Q: A tryptophan sits on a strand of the target's site, among other aromatic and aliphatic side chains. What protein is this, and what is the binder?

A: The target is a bacterial protein containing a mannose-6-phosphate isomerase type II C-terminal domain, and the partner is a 71-residue helical minibinder. Every structure and binding outcome here comes from computed models of the complex, not from measurement.

Q: The target's sequence is MKFSSKHENIPEDEWVWGRETLVWGYEADHAYTLKILAPKVGREGCLSLQYHHQKSETWFVLSGQIWALMIQSGQIITRVMSKGDFQNLPTGTVHRMMAITEDAKVLESSTPDRHAADKSVPKDVVRLHCVHGRDCEEYEAPEGRLLVEKAILVTEEAIRQVELGHIPIEDGLDLLEGGSKINF

The starting binder's sequence is MSTEEEKLQKVLNLFAEQLGFVKSPSAMTKALAFFGQQMIRYEDSEEEDKLAVLDEIAEELEDFYDEHIGR

Predicted starting complex, target first:
């Protein structure tokens, strides 16, 4: 994909986990954002385990493969997403991704980040775990804390598999909602 | 900017403008998935076809929006 922003000083951020390009959504009146995520492979490229109070988002894999974790209906679901796969992540869904391949690129579109646009608005993101040691919060719902702990252990096994050159095992796919094929 | 780059930017701008009119998260998901498939189609096309494919994508984005997203 030769997709890049050529129009202005469109933000491209280098994060501990990889690169992020904000293609659209940098003006206050944009209804949705469009980003390109290029995570690193394995532990280095493992994004935060997190959810949003307001934001909902969709991932579409442009190239390569990613490992995705989400909690839906009290279940941990893990999937391997390849070129052409998509996944909707409604507000409040605990989620995480990690690149399996070096050429992984993900389109992300989401509702606006109101805190990014107006710092007087409270932060929308709740980071539950970071493999890079960034500050995290405890999951507010006590009954979900064991699921979060399990999701961290599941992530560690997936990281181990990827760093050995393996594709992680998928789990919970029979309960997956909002993903994969488009009927057009 | 090359002709190919100009056409690609037009496709990007068209999609970005259409995102401005999306009214629900489910419509956003459909729009992004359709757009992503078009970008894969462009990337996978032969070099000699890329300009024509970009023109087709622009038209199909407008058709998709009118039929599935709408105002």
């Amino acid at each position: 994909m030769k997709f890049s922003s050529k129009h202005e000083n469109i933000p491209e951020d280098e994060w501990v986990w990889g690169r992020e390009t904000l293609v659209w959504g940098y003006e206050a009146d944009h209804a949705y954002t469009l980003k390109i995520l290029a995570p690193k492979v394995g532990r280095e490229g493992c994004l935060s385990l997190q959810y949003h109070h307001q934001k909902s988002e969709t991932w579409f894999v442009l190239s390569g493969q990613i490992w995705a974790l989400m909690i839906q209906s009290g279940q941990i679901i893990t999937r391997v997403m390849s070129k052409g796969d998509f996944q909707n992540l409604p507000t409040g869904t605990v989620h995480r991704m990690m690149a399996i391949t070096e050429d992984a690129k993900v389109l992300e579109s989401s509702t606006p980040d109101r805190h990014a646009a107006d710092k007087s608005v409270p932060k929308d993101v709740v980071r539950l775990h970071c493999v890079h040691g960034r500050d995290c919060e405890e999951y507010e719902a006590p009954e979900g804390r064991l699921l979060v702990e399990k999701a961290i252990l599941v992530t560690e096994e997936a990281i181990r598999q990827v760093e050995l050159g393996h594709i992680p095992i998928e789990d919970g796919l029979d309960l997956l909602e909002g993903g994969s094929k488009i009927n057009f | 900017m090359s002709t190919e780059e100009e056409k690609l930017q037009k496709v990007l701008n068209l999609f970005a403008e259409q995102l401005g009119f999306v009214k629900s998260p489910s419509a956003m998901t459909k729009a992004l998935a359709f757009f992503g498939q078009q970008m894969i189609r462009y990337e996978d096309s032969e070099e000699e076809d890329k300009l024509a494919v970009l023109d087709e994508i622009a038209e199909e984005l407008e058709d998709f929006y009118d039929e599935h997203i709408g105002r």

How do they meet?

A: The binder's first helix lies along the target's W24, Y32 and L34. Its second crosses the target's strands at T58, F60, F86 and L107. Each mutant is compared with its parent, the best binder so far.

Q: What happens with A16→S and V22→I, in the first helix and following loop, plus F34→N in the second helix?

A: The combination is predicted to weaken binding greatly. Serine stays against the target's W24 but trades the backbone hydrogen bond there for one to Y32. I22 loses the target's Y32, and N34 loses its F184. Reduced nonpolar contact is a plausible cause, though no single replacement can be blamed.

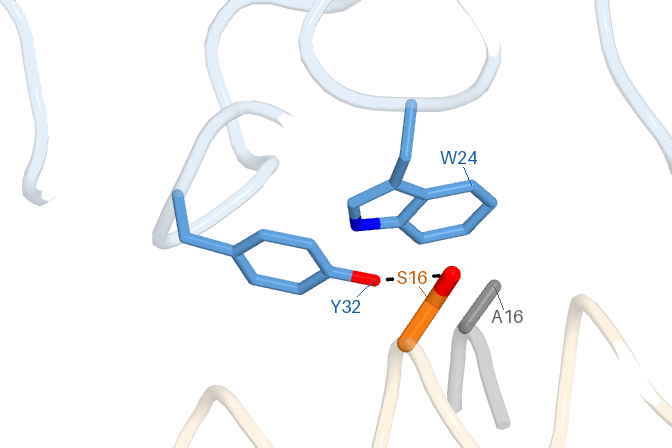
A16→S beside the target's W24 and Y32, with the old side chain gray, the new one orange and target residues blue. In every panel, a dashed line is a polar contact in that particular model; some don't hold up in repeat predictions, and the text doesn't count them.

Q: And L8→K, A16→V and F64→E?

A: Predicted binding diminishes sharply, and the model cannot place the binder reliably. In the parent, L8 grazes the target's K2 and F3, A16 meets its W24, and F64 in the third helix meets its F184. Putting charges at two nonpolar positions may be costly.

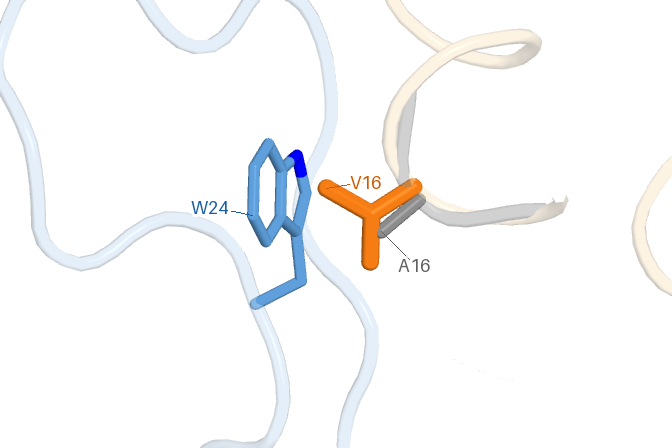
A16→V near the target's W24, overlaid on the parent's pose.

Q: What about N13→H with G20→M, both in the first helix?

A: Predicted binding is essentially unchanged. Histidine reaches the target's S5 and W24, where asparagine has no stable contact. Methionine only brushes the target's D29 and A31, and the binder's S24 loses a backbone hydrogen bond, so gains and losses may cancel.

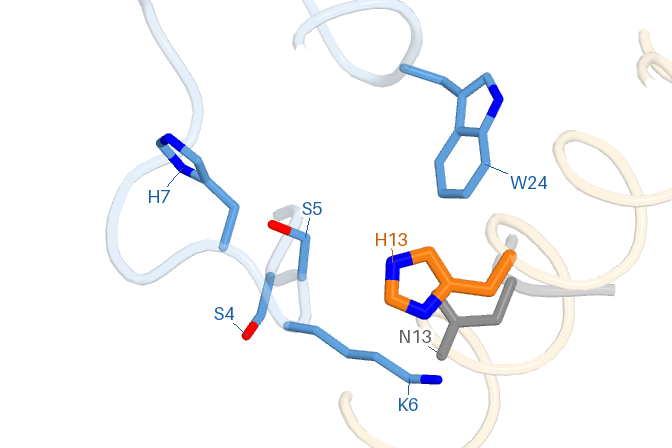
N13→H with the target's S4 through H7 and W24.

Q: In the second helix, Q37→E and E43→Y?

A: These are predicted to weaken binding severely, leaving the pose uncertain. The parent's Q37 rests on the target's F60, and E43 hydrogen-bonds to the backbone of the target's M1. A carboxylate may suit that aromatic face poorly, but the replacements cannot be separated.

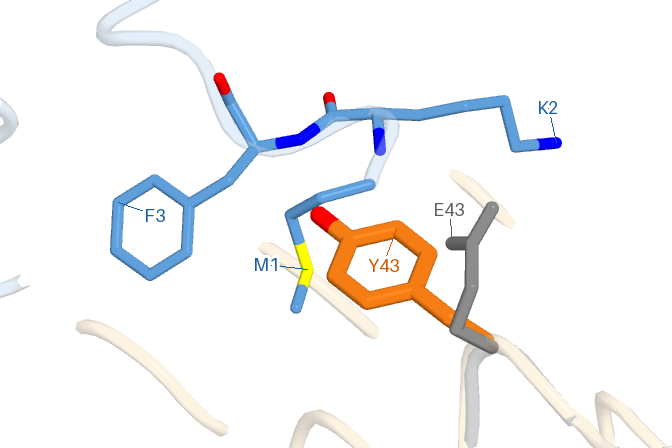
E43→Y near the target's M1, K2 and F3, overlaid on the parent's pose.

Q: How do Q9→H and G36→W fare?

A: A large drop in binding is predicted, with no dependable pose. Q9 only skims the target's S4, while G36 faces its F60, L62 and L107. Glycine lets a helix lie close to a sheet, so tryptophan may simply not fit.

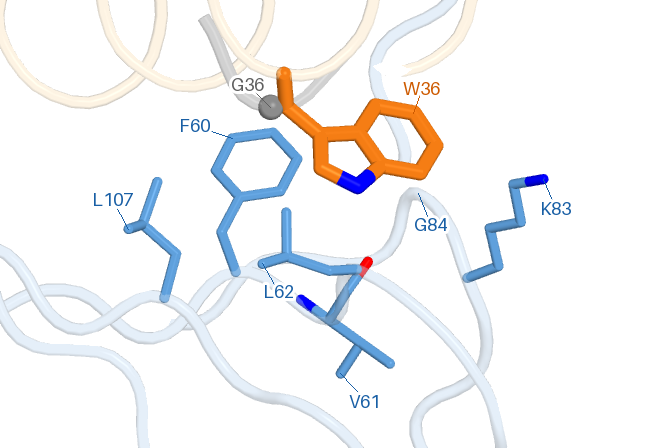
G36→W among the target's F60, L62 and L107.

Q: And L12→N, I40→D and D44→E?

A: Together they are predicted to diminish binding greatly, and the binder's placement is unresolved. In the parent, L12 touches the target's F3 and V23, I40 touches its F60 and K83, and D44 forms a salt bridge with that lysine. Polar groups at 12 and 40 probably sacrifice hydrophobic burial.

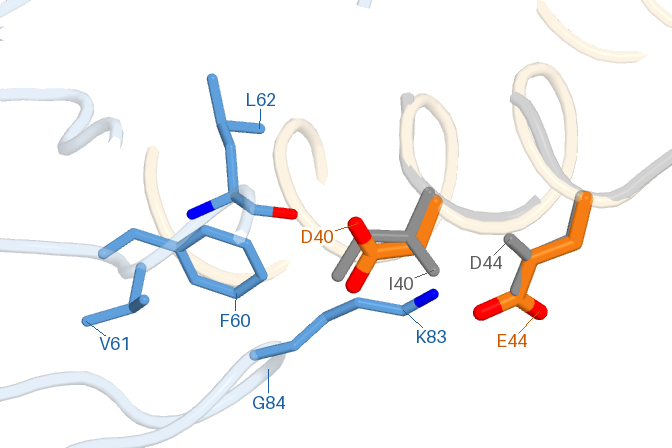
I40→D and D44→E near the target's F60 and K83, overlaid on the parent's pose.

Q: What about F15→Y and L32→V, one in each of those helices?

A: Predicted binding weakens substantially. Tyrosine keeps contact with the target's L34 and adds a hydrogen bond to its S109. The shorter valine gives up the target's F60 and L107, and the binder's V22 and S24 lose their hold on the target's Y32. The new bond apparently cannot offset these losses.

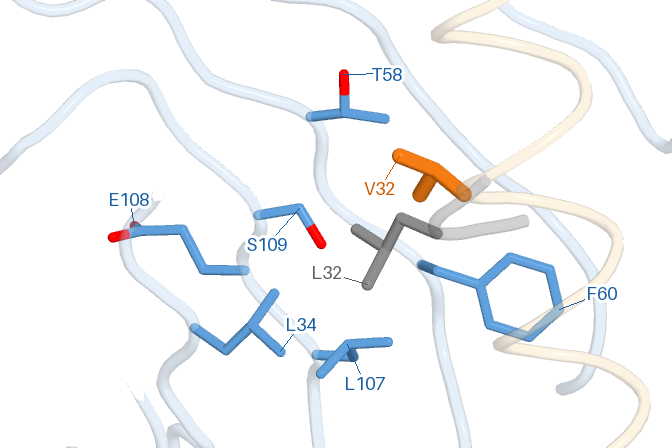
L32→V with the target's T58, F60, L107 and S109.

Q: What does G20→Q do alone?

A: It is predicted to strengthen binding, and this mutant becomes the parent. Glycine hardly reaches the target's A31. Glutamine lies against the target's W24 and H30 and hydrogen-bonds to the backbone of its A31 and Y32. An amide can both donate and accept hydrogen bonds, which likely suits this loop better than methionine does.

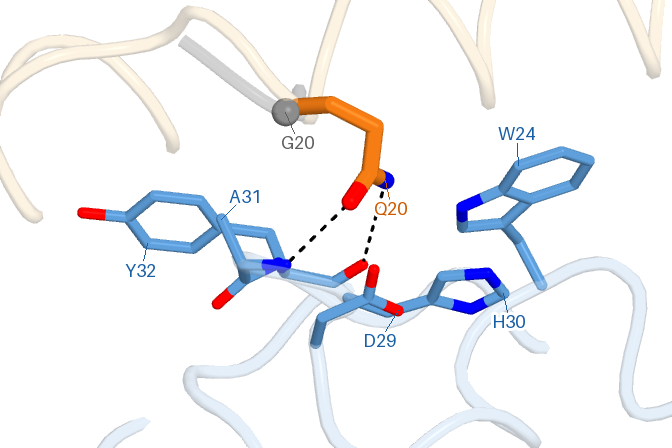
G20→Q beside the target's W24, H30, A31 and Y32.

Q: Then A16→L, Q20→R and P25→S?

A: Predicted binding holds about level, so the parent stays. Leucine touches the target's L34 as well as W24. Arginine exchanges glutamine's backbone bonds for a salt bridge with the target's D29. Serine, replacing a loosely contacting proline at the start of the second helix, hydrogen-bonds to the target's N88. These may compensate for one another.

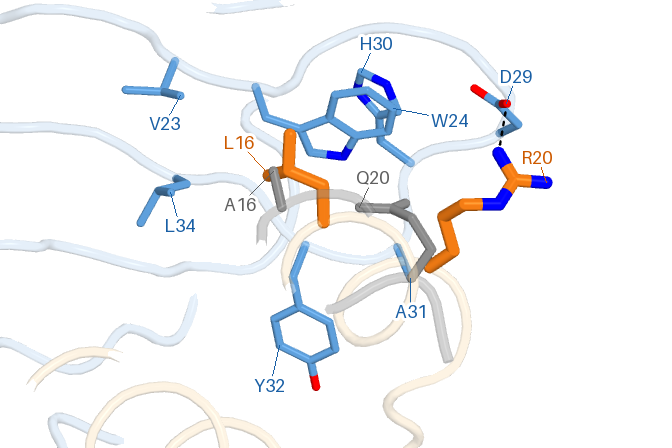
Q20→R and A16→L with the target's W24, D29 and L34.

Q: How about Q9→N, N13→Y and Q37→K?

A: This set is predicted to boost binding, and all three carry forward. Positions 9 and 13 have no lasting target contact in the parent. Now N9 hydrogen-bonds to the backbone of the target's E8 and touches its I10, while Y13 nestles among the target's F3, H7, I10, V23 and W24. K37 keeps glutamine's contact with the target's F60. The broad tyrosine ring is a plausible contributor, but its effect is not isolated.

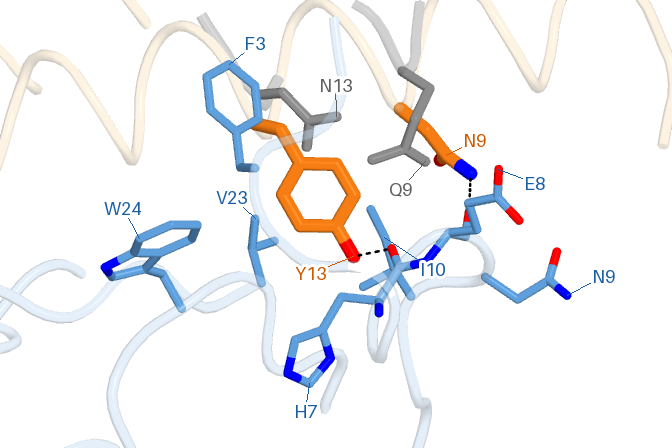
N13→Y and Q9→N with the target's H7, E8, I10, V23 and W24.

Q: And E6→K with A33→V?

A: Binding is predicted to strengthen, making this the new parent. Neither side chain at position 6 settles against the target. In the second helix, valine keeps alanine's contact with the target's F60 and also reaches its F86. Better filling between those rings may help, although the charge reversal could matter too.

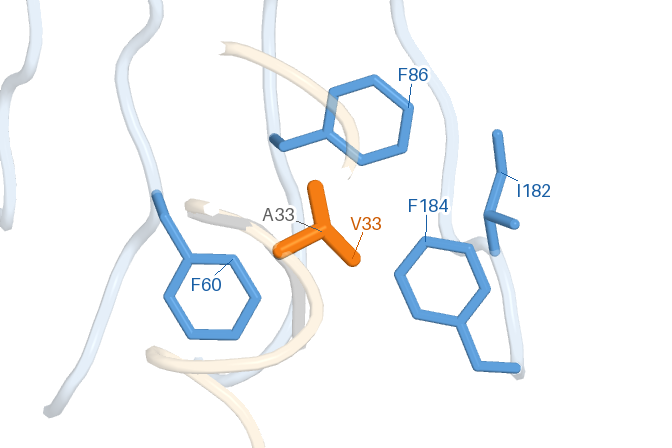
A33→V beside the target's F60 and F86.

Q: What comes of L19→T, T29→M and I40→F?

A: They are predicted to diminish binding heavily. T19 retains little of leucine's contact with the target's Y32, and M29 cannot make threonine's hydrogen bond to the target's T58. The binder's Q20 also loses its backbone bonds. F40 adds the target's G84 and F184 to isoleucine's contacts, but more contact there does not rescue the mutant.

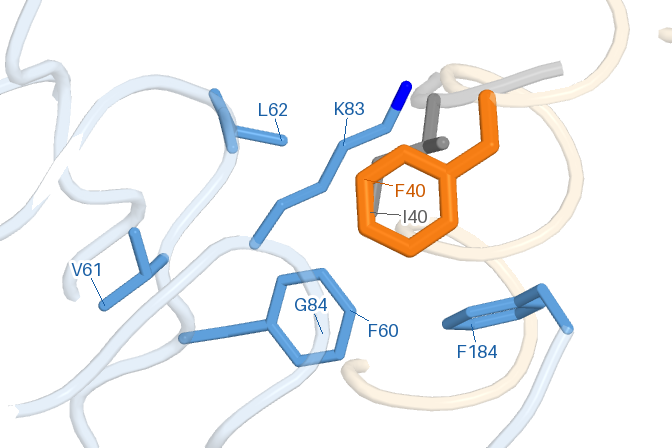
I40→F with the target's F60, L62, K83, G84 and F184.

Q: What about M1→Y at the binder's tip, with Y13→H and L32→T?

A: Little change in binding is predicted, and the parent is kept. Y1 rests on the target's N9, which methionine only grazes. H13 loses the target's V23 but hydrogen-bonds to its H7 backbone. T32 loses the target's F60, yet keeps L107 and hydrogen-bonds to S109. That hydroxyl may help threonine where the similarly sized valine has none to offer, though the accompanying replacements differ.

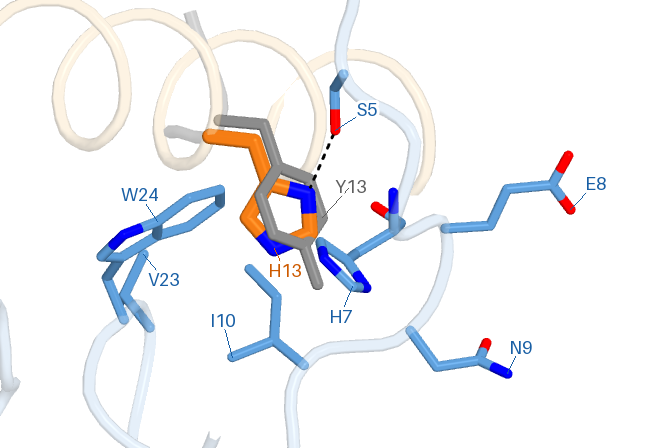
Y13→H with the target's H7, I10, V23 and W24.

Q: And M39→I with E43→D, in the second helix?

A: Predicted binding stays much the same. Isoleucine preserves methionine's contact with the target's L62. The shorter aspartate loses the parent's salt bridge to the target's K105, suggesting that this bridge is dispensable here.

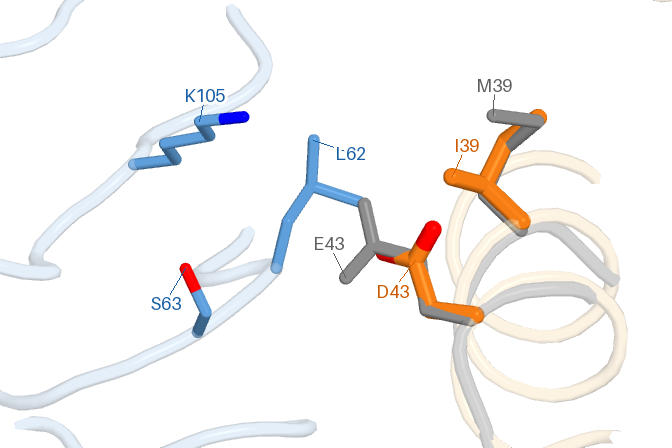
E43→D and M39→I near the target's L62, S63 and K105.

Q: In the first helix, L19→M and F21→V?

A: The pair is predicted to weaken binding. Methionine keeps the target's Y32 and adds its L34 and S109, while position 21 stays clear of the target either way. However, the binder's V22 and M28 both lose contacts, so the replacements may unsettle the turn between the helices.

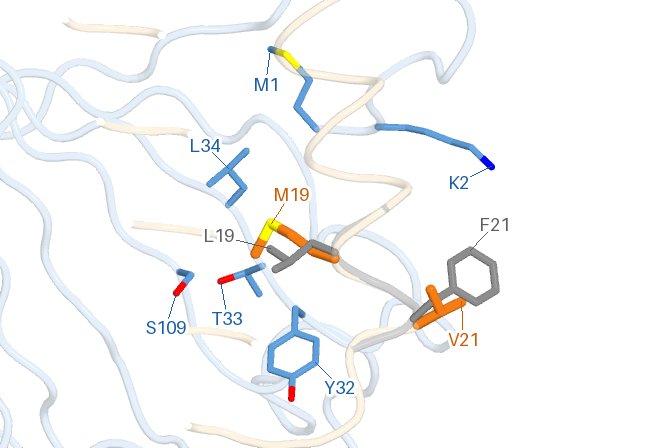
L19→M and F21→V with the target's Y32, L34 and S109.

Q: What does M39→N do by itself?

A: It is predicted to diminish binding greatly. Asparagine still touches the target's L62, but the binder's I40 loses that residue, E43 loses its salt bridge, and Q20 loses its bond to the target's Y32. Since isoleucine is tolerated, position 39 seems to need a hydrophobic side chain.

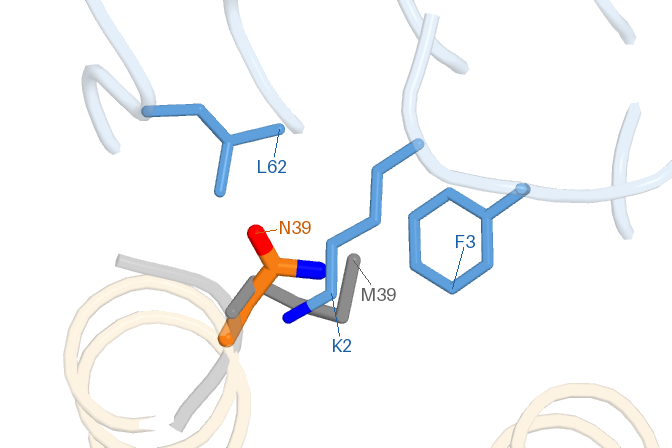
M39→N with the target's K2, F3 and L62.

Q: And L12→T, A16→I and L32→F?

A: Predicted binding weakens dramatically, and the binder shifts on the target. T12 loses the target's I10, and I16 keeps its W24 but loses L34. F32 holds the target's S109 and gains L34 while leaving T58, F60 and L107. The ring may be too bulky for leucine's niche, although either other replacement could contribute.

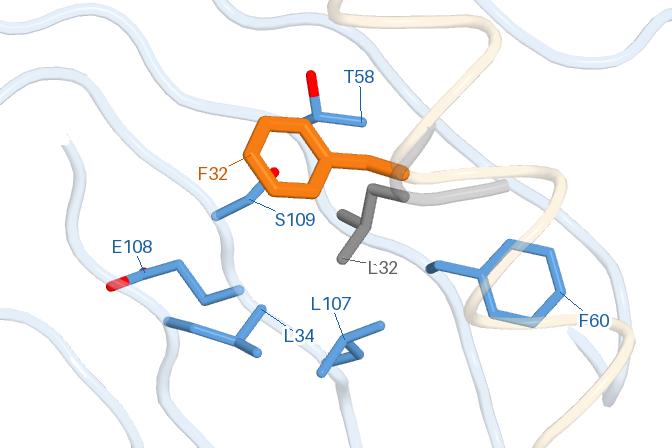
L32→F among the target's L34, T58, F60, L107 and S109.

Q: Which design is best overall?

A: The one carrying E6→K, Q9→N, N13→Y, G20→Q, A33→V and Q37→K. It is predicted to bind far more strongly than the starting binder, with a confidently modelled interface.

Its sequence is MSTEEKKLNKVLYLFAEQLQFVKSPSAMTKALVFFGKQMIRYEDSEEEDKLAVLDEIAEELEDFYDEHIGR

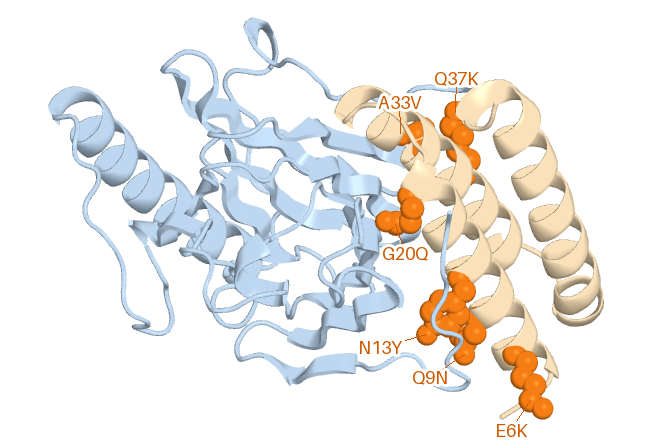
The final complex, with the target pale blue, the binder pale orange and side chains that differ from the start as orange spheres.

Q: What does this target want from a binder?

A: On the binder's first helix, the predictions favor glutamine at 20 to bond with the backbone of the target's A31 and Y32, an aromatic ring at 13 beside the target's W24, and asparagine at 9 near the target's E8. Leucines at 12 and 19 and alanine at 16 are worth keeping, though leucine at 16 is tolerated in one combination.

On the second helix, they favor threonine at 29 for the target's T58, leucine at 32 and valine at 33 against its F60, and a hydrophobic residue at 39 against its L62. Isoleucine at 40 and aspartate at 44 meet the target's K83.

The clearest thing to avoid is asparagine at 39. The predictions also disfavor polar residues at 12, aspartate at 40, and large rings at 32 or 36, though that evidence comes only from combined replacements.